This target is an anti-sigma factor antagonist from Amycolatopsis, and the sequence used here may be just one domain of it. Proteins of this family typically bind anti-sigma factors and so help free sigma factors to act. The binder is a nanobody, numbered sequentially along the chain shown, not by an antibody scheme. Structures and binding outcomes alike are computed here; none of them is measured.

Target sequence: MSLIPASMPQDLTLTDEVLGDVAVIHVAGDVDQVSCEPISARVSASLEQGVSTVLDLTAVRFLGSAGLSLLVAARTTARLFGAGFVIVADKPVVLRPVELTGLAPILPITSTLTAALSRITEPT

Starting nanobody: EVQLVESGGGLVQTGDSLRLSCAASGSTSNIKVMAWFRQAPGKQRELVARVMSDGSTYYADFAKVRFTISRDTAKQTVYLQMSSLRPEDTAVYYCAVLVGYGFYWGQGTQVTVSS

Modelled complex:
């Protein structure tokens, strides 16, 4: 897969891969006000084409409020375009902010990529 | 910033029609999508329909036959024509617009369909 970040923040890495008909976007590093832009751009490009997308946050070290807003907006965008959207996260750095803000009931989170791929094929 | 004002909600009977309107104002030149969502008591907010700036539409399955979304680009207004209303359509209906990667939302308009 290609790693071509145009104006990527120093401590953010995005990698893409395609597994079947599903786009998988792996995020590593800090997700904050600055780093959200390239993540949003990549996720939105996939979802707006109707491509079901997994956002893998297992290598994220920090998730700020801008990151939470990104997740909610991505879910809403997926529904607008009839695409599946699932988040992979297994660490408190992501799970705790989601729980504390009351977003757990509305964000589709699984703990593994395998579970995300299984879930994303489920009709919504 | 974009401000959204919904109107057209109310109390109607099963089988009635309603037309919802949503006018967008402010920085409206970059609106990519205008949409209607709804939220029934105790349920999550769900998409009803959306319309792109090029006029293309998408509908949730429950809305495909009974509802029509349309857009007046000059007025930056989106409409939802709802017909053959049923009690299960009772919800607060929200207008939403997509600008960049984020959403602006209206305050919602209540639609109540009595049996």
């Amino acid at each position: 897969m290609s790693l071509i970040p145009a104006s990527m923040p120093q401590d953010l890495t995005l990698t893409d891969e395609v597994l079947g008909d599903v786009a998988v976007i792996h995020v590593a590093g800090d997700v904050d006000q600055v780093s959200c832009e390239p993540i949003s751009a990549r996720v939105s490009a996939s979802l707006e084409q109707g491509v079901s997308t997994v956002l893998d946050l297992t290598a994220v070290r920090f998730l700020g409020s801008a990151g939470l807003s990104l997740l909610v907006a991505a879910r809403t965008t997926a529904r607008l375009f009839g695409a599946g959207f699932v988040i992979v996260a297994d660490k408190p750095v992501v799970l705790r902010p989601v729980e504390l803000t009351g977003l757990a009931p509305i964000l589709p989170i699984t703990s593994t990529l395998t579970a995300a791929l299984s879930r994303i094929t489920e009709p919504t | 910033e974009v401000q959204l004002v919904e109107s057209g909600g109310g109390l109607v009977q099963t089988g009635d029609s309603l037309r919802l309107s949503c006018a967008a104002s402010g920085s409206t030149s970059n609106i990519k999508v205008m949409a209607w969502f709804r939220q029934a008591p105790g349920k999550q907010r769900e998409l009803v329909a959306r319309v792109m700036s090029d006029g293309s539409t998408y509908y949730a399955d429950f809305a495909k036959v009974r509802f029509t979304i349309s857009r007046d680009t000059a007025k930056q207004t989106v409409y939802l024509q709802m017909s053959s209303l049923r009690p299960e359509d009772t919800a607060v209906y929200y207008c939403a617009v997509l600008v960049g990667y984020g959403f602006y939302w209206g305050q919602g308009t209540q639609v109540t369909v009595s049996s």

The modelled site is mostly helical. One part has small residues (S40, A41, S44) flanked by acidic E37 and E48. The other runs from A73 through T76 and T77 to R79, L80 and F81, with G82 and P105 nearby. In the starting model, binder K32 (CDR1) forms a salt bridge with target E48, and binder Y101 (CDR3) covers E37, S40, A41 and S44. Binder F103 (CDR3) sits against A73, T76, T77 and L80, while R50 (CDR2) reaches the L80 backbone. Framework residues F37, Q44, R45 and L47 add contacts around T76, R79, L80 and P105.

Start with F103I, in CDR3. The predicted effect is strongly negative, so the starting design remains the running best. F103 lies across A73, T76, T77 and L80; with I103 the model gives no dependable placement, so there are no new contacts to compare. Isoleucine is still hydrophobic, so the smaller side chain may simply fill this patch less well in this background.

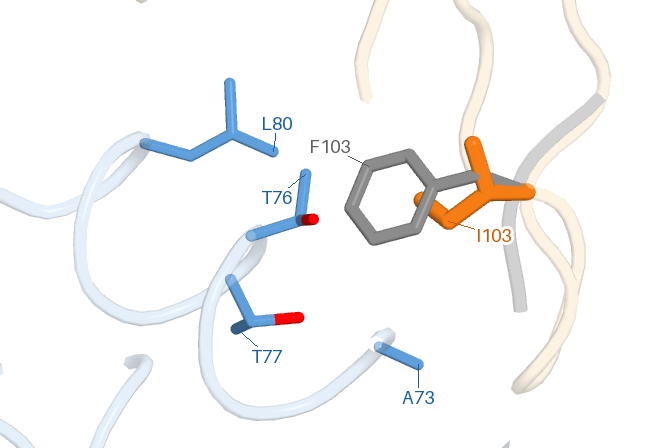
Close-up of F103I laid onto the earlier design's pose, with the old side chain gray, the new one orange and target residues A73, T76, T77 and L80 blue. These views use one predicted model apiece and draw its polar contacts as dashes; some don't hold up in repeat predictions, and the text doesn't count them.

Next is K32H, in CDR1. This variant ranks far worse, and the starting design stays in place. K32 pairs its positive charge with target E48, whereas the histidine variant has no reliable modelled pose. Histidine is shorter and often uncharged near neutral pH, so a weaker charge pairing is a plausible reason.

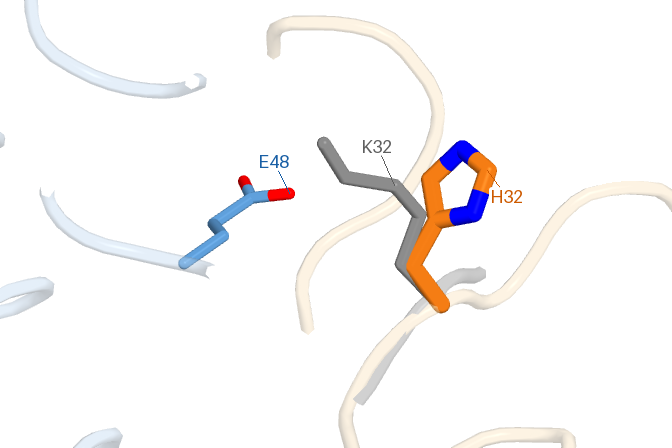
Close-up of K32H laid onto the earlier design's pose, with target residue E48.

The F103D variant puts an acid at the CDR3 position that covers A73, T76, T77 and L80. Predicted binding is greatly reduced, and the mutation is dropped. The model cannot settle on how this variant docks. Aspartate is small and charged, so it probably makes a poor replacement for a large nonpolar ring beside L80.

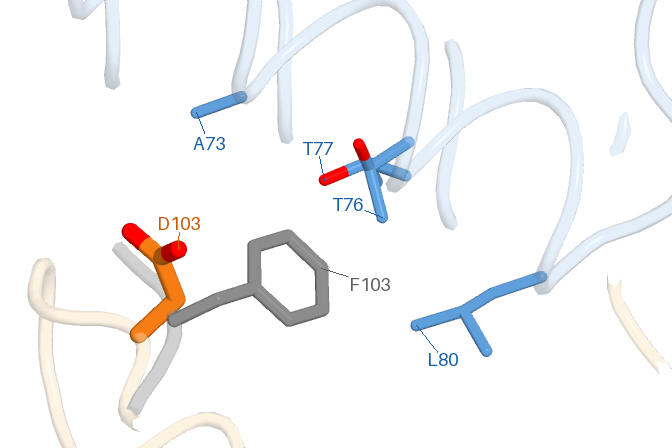
Close-up of F103D laid onto the earlier design's pose, with target residues A73, T76, T77 and L80.

N30G is a CDR1 mutation, and its predicted effect is positive. The variant becomes the running best, so G30 is carried forward. Neither N30 nor G30 has a steady contact with the target, so the contacts don't explain the gain. Glycine does make a chain more flexible, but whether that matters here is unknown.

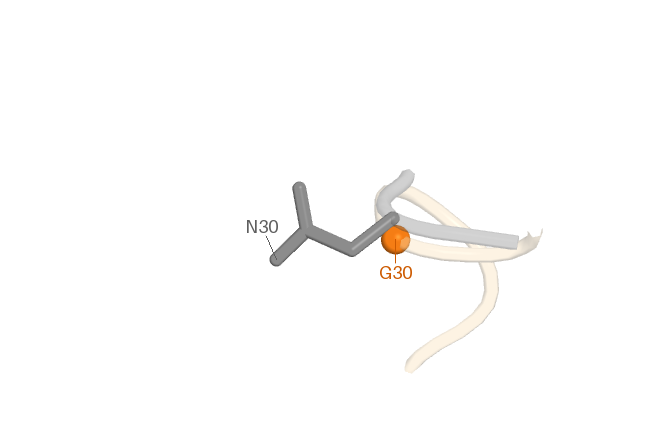
Close-up of N30G, where no target residue is close enough to be drawn.

With G30 in place, F103I is tried again. It ranks worse than the running best, which stays as it is. This time there is a pose to read: I103 keeps only T76 of the four residues that F103 covers. Elsewhere, binder F37 loses T76, and Q44 loses its hydrogen bonds to R75 and to the P105 backbone, though R50 gains packing on F81. The smaller side chain may leave this side of the interface less well held.

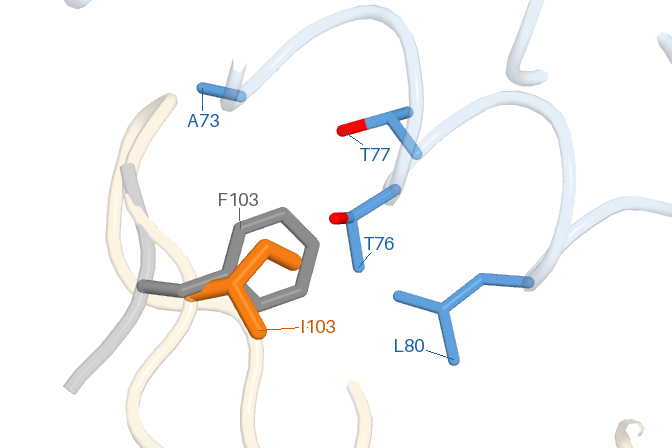
Close-up of F103I in the G30 background, with target residues A73, T76, T77 and L80.

A35S, in CDR1, adds a single hydroxyl group. Predicted binding is much reduced, and A35 is kept. The listed contacts hardly show why: both A35 and S35 only graze L80, and R50 even picks up F81. A polar group near a leucine could be unfavorable, but that is a guess.

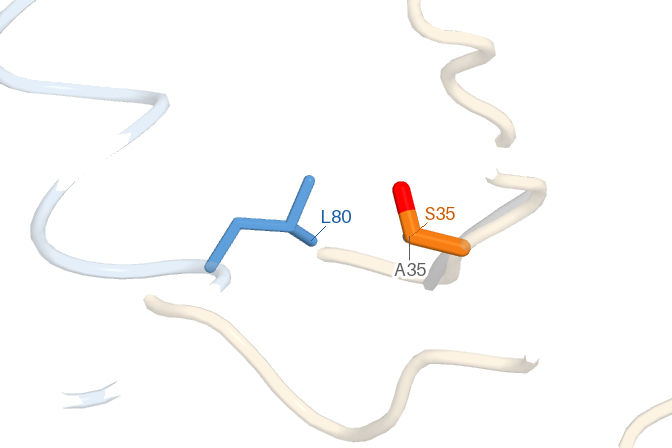
Close-up of A35S, with target residue L80.

F103M swaps the ring for a flexible, still nonpolar chain. The variant ranks far worse, leaving the G30 design as the running best. F103 spans A73, T76, T77 and L80, but no trustworthy arrangement emerges for M103. Being hydrophobic is evidently not enough here; the difference in shape between the two side chains may matter.

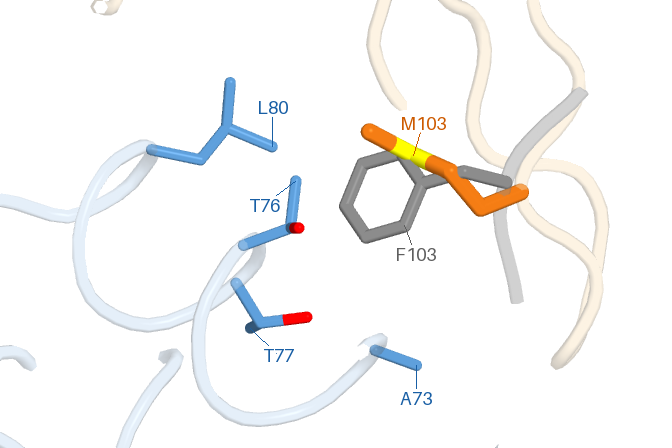
Close-up of F103M laid onto the earlier design's pose, with target residues A73, T76, T77 and L80.

R50D changes a CDR2 arginine into an aspartate. The predicted effect is strongly negative, and R50 stays. In the running best, R50 lies along target L80; D50 comes with no pose firm enough to interpret. Aspartate is much shorter and carries the opposite charge, so it likely cannot replace arginine's long chain with its polar end.

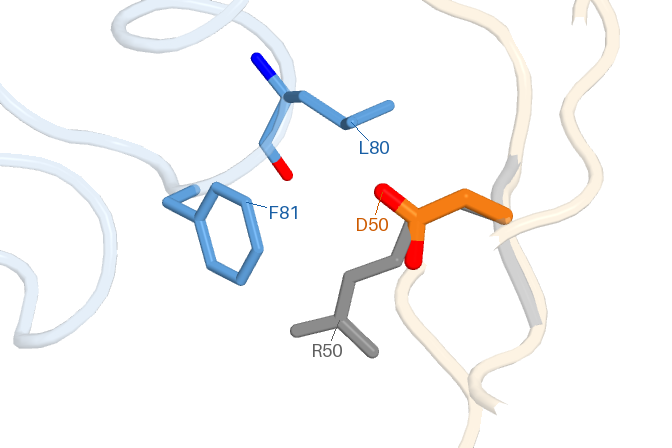
Close-up of R50D laid onto the earlier design's pose, with target residues L80 and F81.

In CDR3, Y101W trades one aromatic residue for a larger one. It ranks far worse, so Y101 remains. Tyrosine covers E37, S40, A41 and S44, while the tryptophan variant's binding mode is left unresolved. Tryptophan is bulkier and lacks tyrosine's hydroxyl, and either difference could count against it beside these small residues.

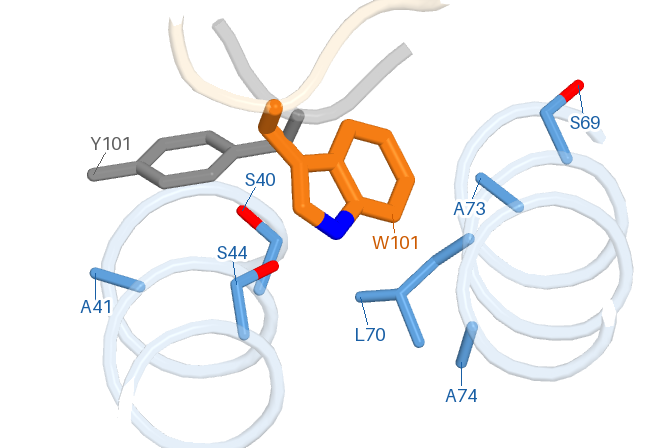
Close-up of Y101W, with target residues S40, A41, S44, S69, L70, A73 and A74.

Y101N goes the other way, to a small polar side chain. Predicted binding is again far lower than for the running best, which does not change. The contacts of Y101 with E37, S40, A41 and S44 have no dependable counterpart in the variant. Asparagine has no ring and much less surface, so it probably covers this patch poorly.

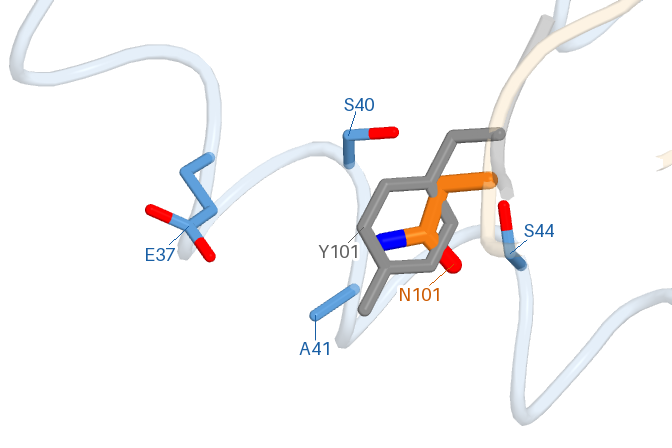
Close-up of Y101N, with target residues E37, S40, A41 and S44.

G100D gives a side chain to the CDR3 glycine just before Y101. This variant ranks far worse, and G100 is retained. The glycine only grazes target E48, and the model offers no clear pose for D100. Losing glycine's small size and flexibility may disturb the loop.

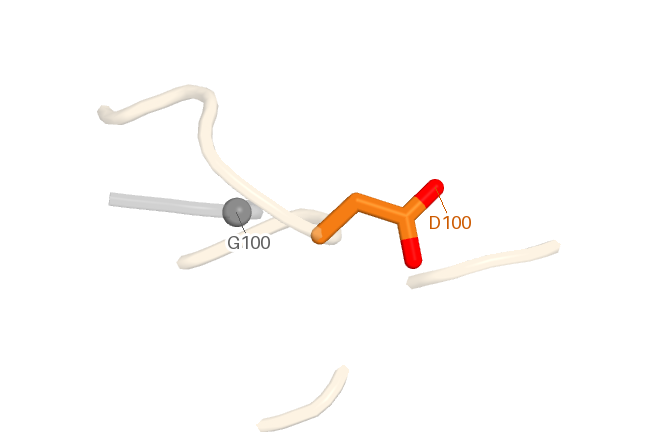
Close-up of G100D laid onto the earlier design's pose, where no target residue is close enough to be drawn.

V33Q places a longer, polar side chain in CDR1. The predicted effect is strongly negative, and the running best still carries V33. Valine packs against target L80, but where Q33 would sit remains uncertain. An uncharged polar amide is a weaker match than valine for a leucine side chain, which is a reasonable explanation.

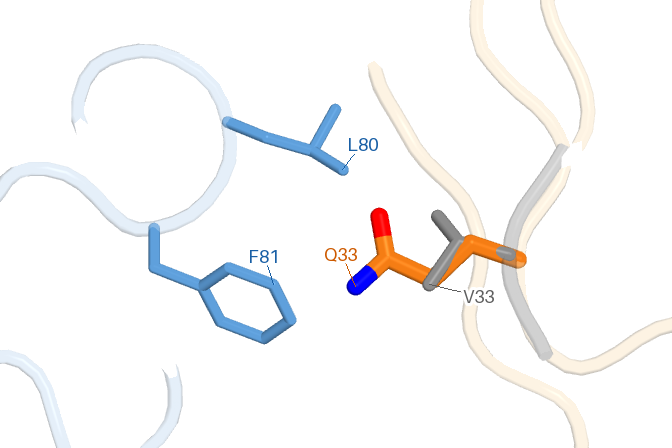
Close-up of V33Q laid onto the earlier design's pose, with target residues L80 and F81.

Y101K puts a positive charge near target E37, which looks attractive on paper. Predicted binding is nevertheless much reduced, and Y101 stays. Tyrosine packs on E37, S40, A41 and S44; for K101 no contact can be assigned with any assurance. Lysine lacks the aromatic ring, and its charge does not appear to make up for that.

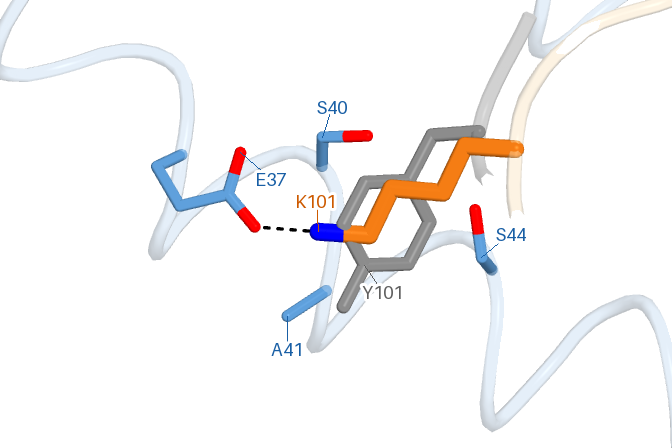
Close-up of Y101K, with target residues E37, S40, A41 and S44.

Y58L, in CDR2, replaces a tyrosine at the edge of the interface with leucine. It ranks better and becomes the running best, which now carries G30 and L58. The change in contacts is small: Y58 brushes L80 and G82, and L58 brushes those two plus R79. Binder W105 loses its packing on T76. These contacts don't really account for the gain, though a nonpolar side chain is at least compatible with L80.

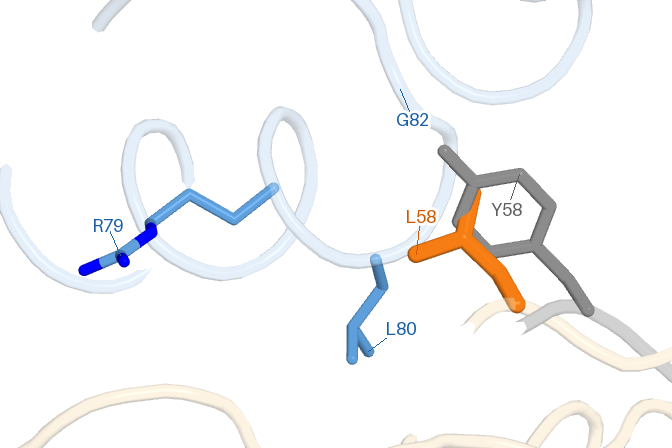
Close-up of Y58L, with target residues R79, L80 and G82.

Y101H, built on that design, keeps an aromatic ring but makes it smaller. The variant ranks far worse, and Y101 is kept. On contacts alone this is surprising: H101 still packs on S40, A41 and S44, and gains hydrogen bonds to E37 and S44. The listed contacts don't explain the drop, so extra hydrogen bonds are no guarantee of better predicted binding.

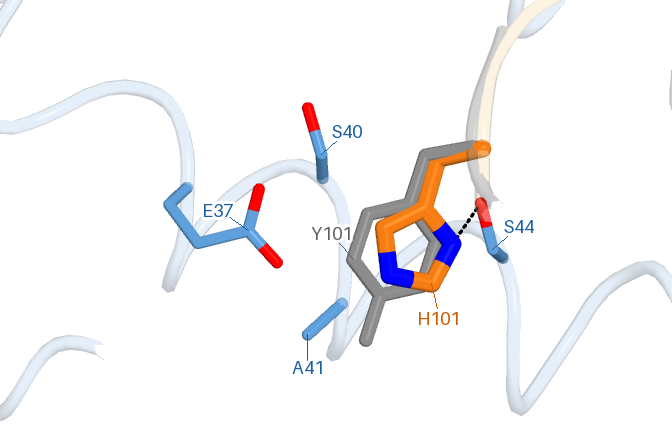
Close-up of Y101H, with target residues E37, S40, A41 and S44.

R50F tries a large aromatic residue in CDR2. Its predicted effect is strongly negative, so R50 remains. In the running best, the R50 side chain hydrogen-bonds to the L80 backbone and also packs on L80, while F50 yields no pose worth reading in detail. Phenylalanine can pack but cannot make that side-chain hydrogen bond, which may be the cost.

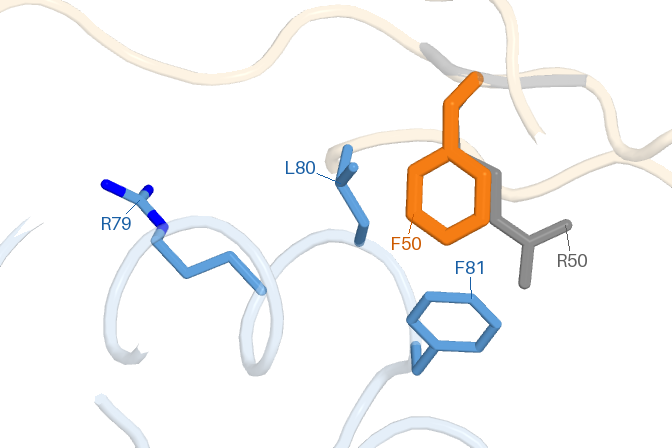
Close-up of R50F laid onto the earlier design's pose, with target residues R79, L80 and F81.

F103I returns, now alongside G30 and L58. Predicted binding is improved, and the running best becomes the design with G30, L58 and I103. I103 packs on A73 and T76, giving up T77 and L80; W105 regains T76, while L47 loses L80. The smaller side chain may leave room for W105, but the contact changes are mixed. What is clear is that the predicted value of isoleucine here depends on the rest of the binder.

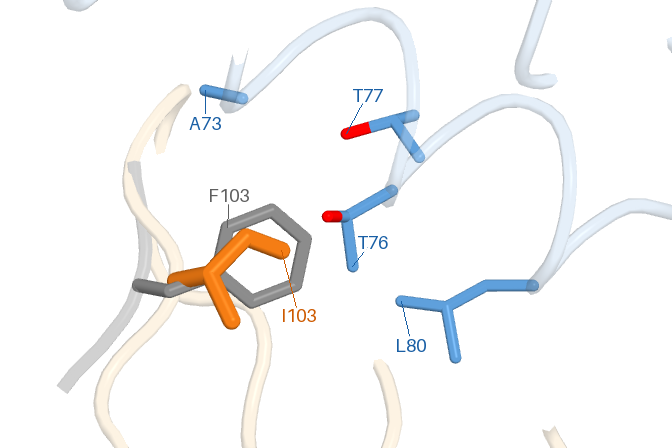
Close-up of F103I in the G30 and L58 background, with target residues A73, T76, T77 and L80.

G100K sets a positive charge close to two target acids. It ranks far worse, and G100 is kept. K100 only grazes E37 and E48, where the glycine grazes E48 alone, so the nearby opposite charges bring no predicted benefit. As a reason, the loss of glycine's small size and flexibility fits both this variant and G100D.

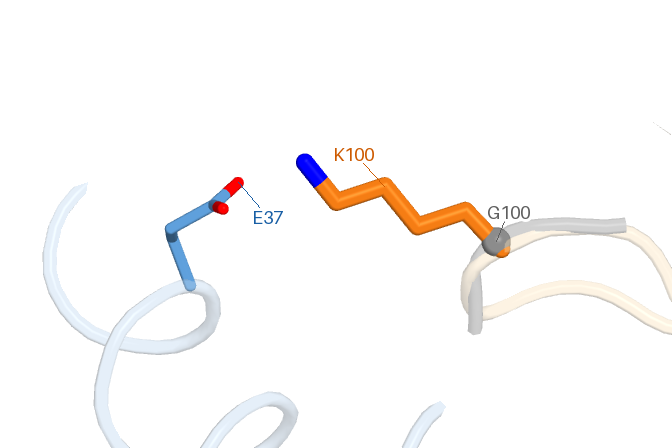
Close-up of G100K, with target residue E37.

The overall best is therefore the starting nanobody with N30G, Y58L and F103I, and it ranks far better than the start.

Final nanobody: EVQLVESGGGLVQTGDSLRLSCAASGSTSGIKVMAWFRQAPGKQRELVARVMSDGSTLYADFAKVRFTISRDTAKQTVYLQMSSLRPEDTAVYYCAVLVGYGIYWGQGTQVTVSS

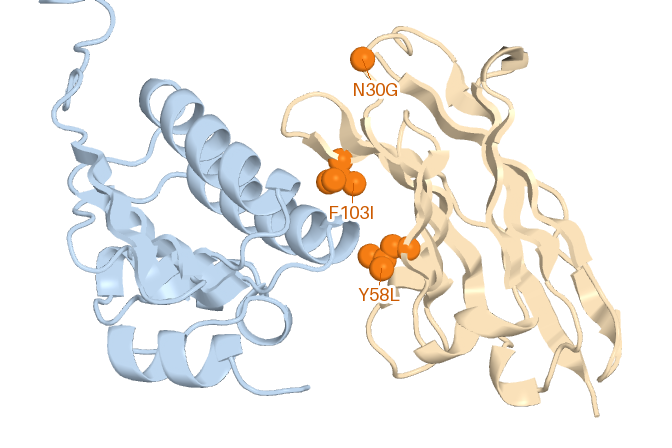
The whole final complex, with the target pale blue, the binder pale orange and the side chains that differ from the start shown as orange spheres.

For this target, the predictions favor keeping Y101 over S40, A41 and S44: tryptophan, histidine, asparagine and lysine all rank far worse, so neither a ring nor a polar group is enough alone. They favor a long, polar arginine at position 50 to reach the L80 backbone, and a lysine at 32 facing E48, though only histidine is tested against it. Near L80, they favor small nonpolar residues at 33 and 35, each judged from one polar replacement. Position 100 is best left as glycine, since both acidic and basic side chains do badly.

Position 103 needs a nonpolar side chain against A73 and T76, but which one depends on context: isoleucine ranks worse with G30 alone and better once L58 is also present, while methionine and aspartate do badly where tried. G30 and L58 are favored too, for reasons the contacts leave open. Avoid putting charge at 103, shortening R50, or trading Y101 for a promising hydrogen bond or charge pair. F37, Q44, R45 and M52 also contribute modelled contacts, but no mutation tests them, so their importance remains an inference.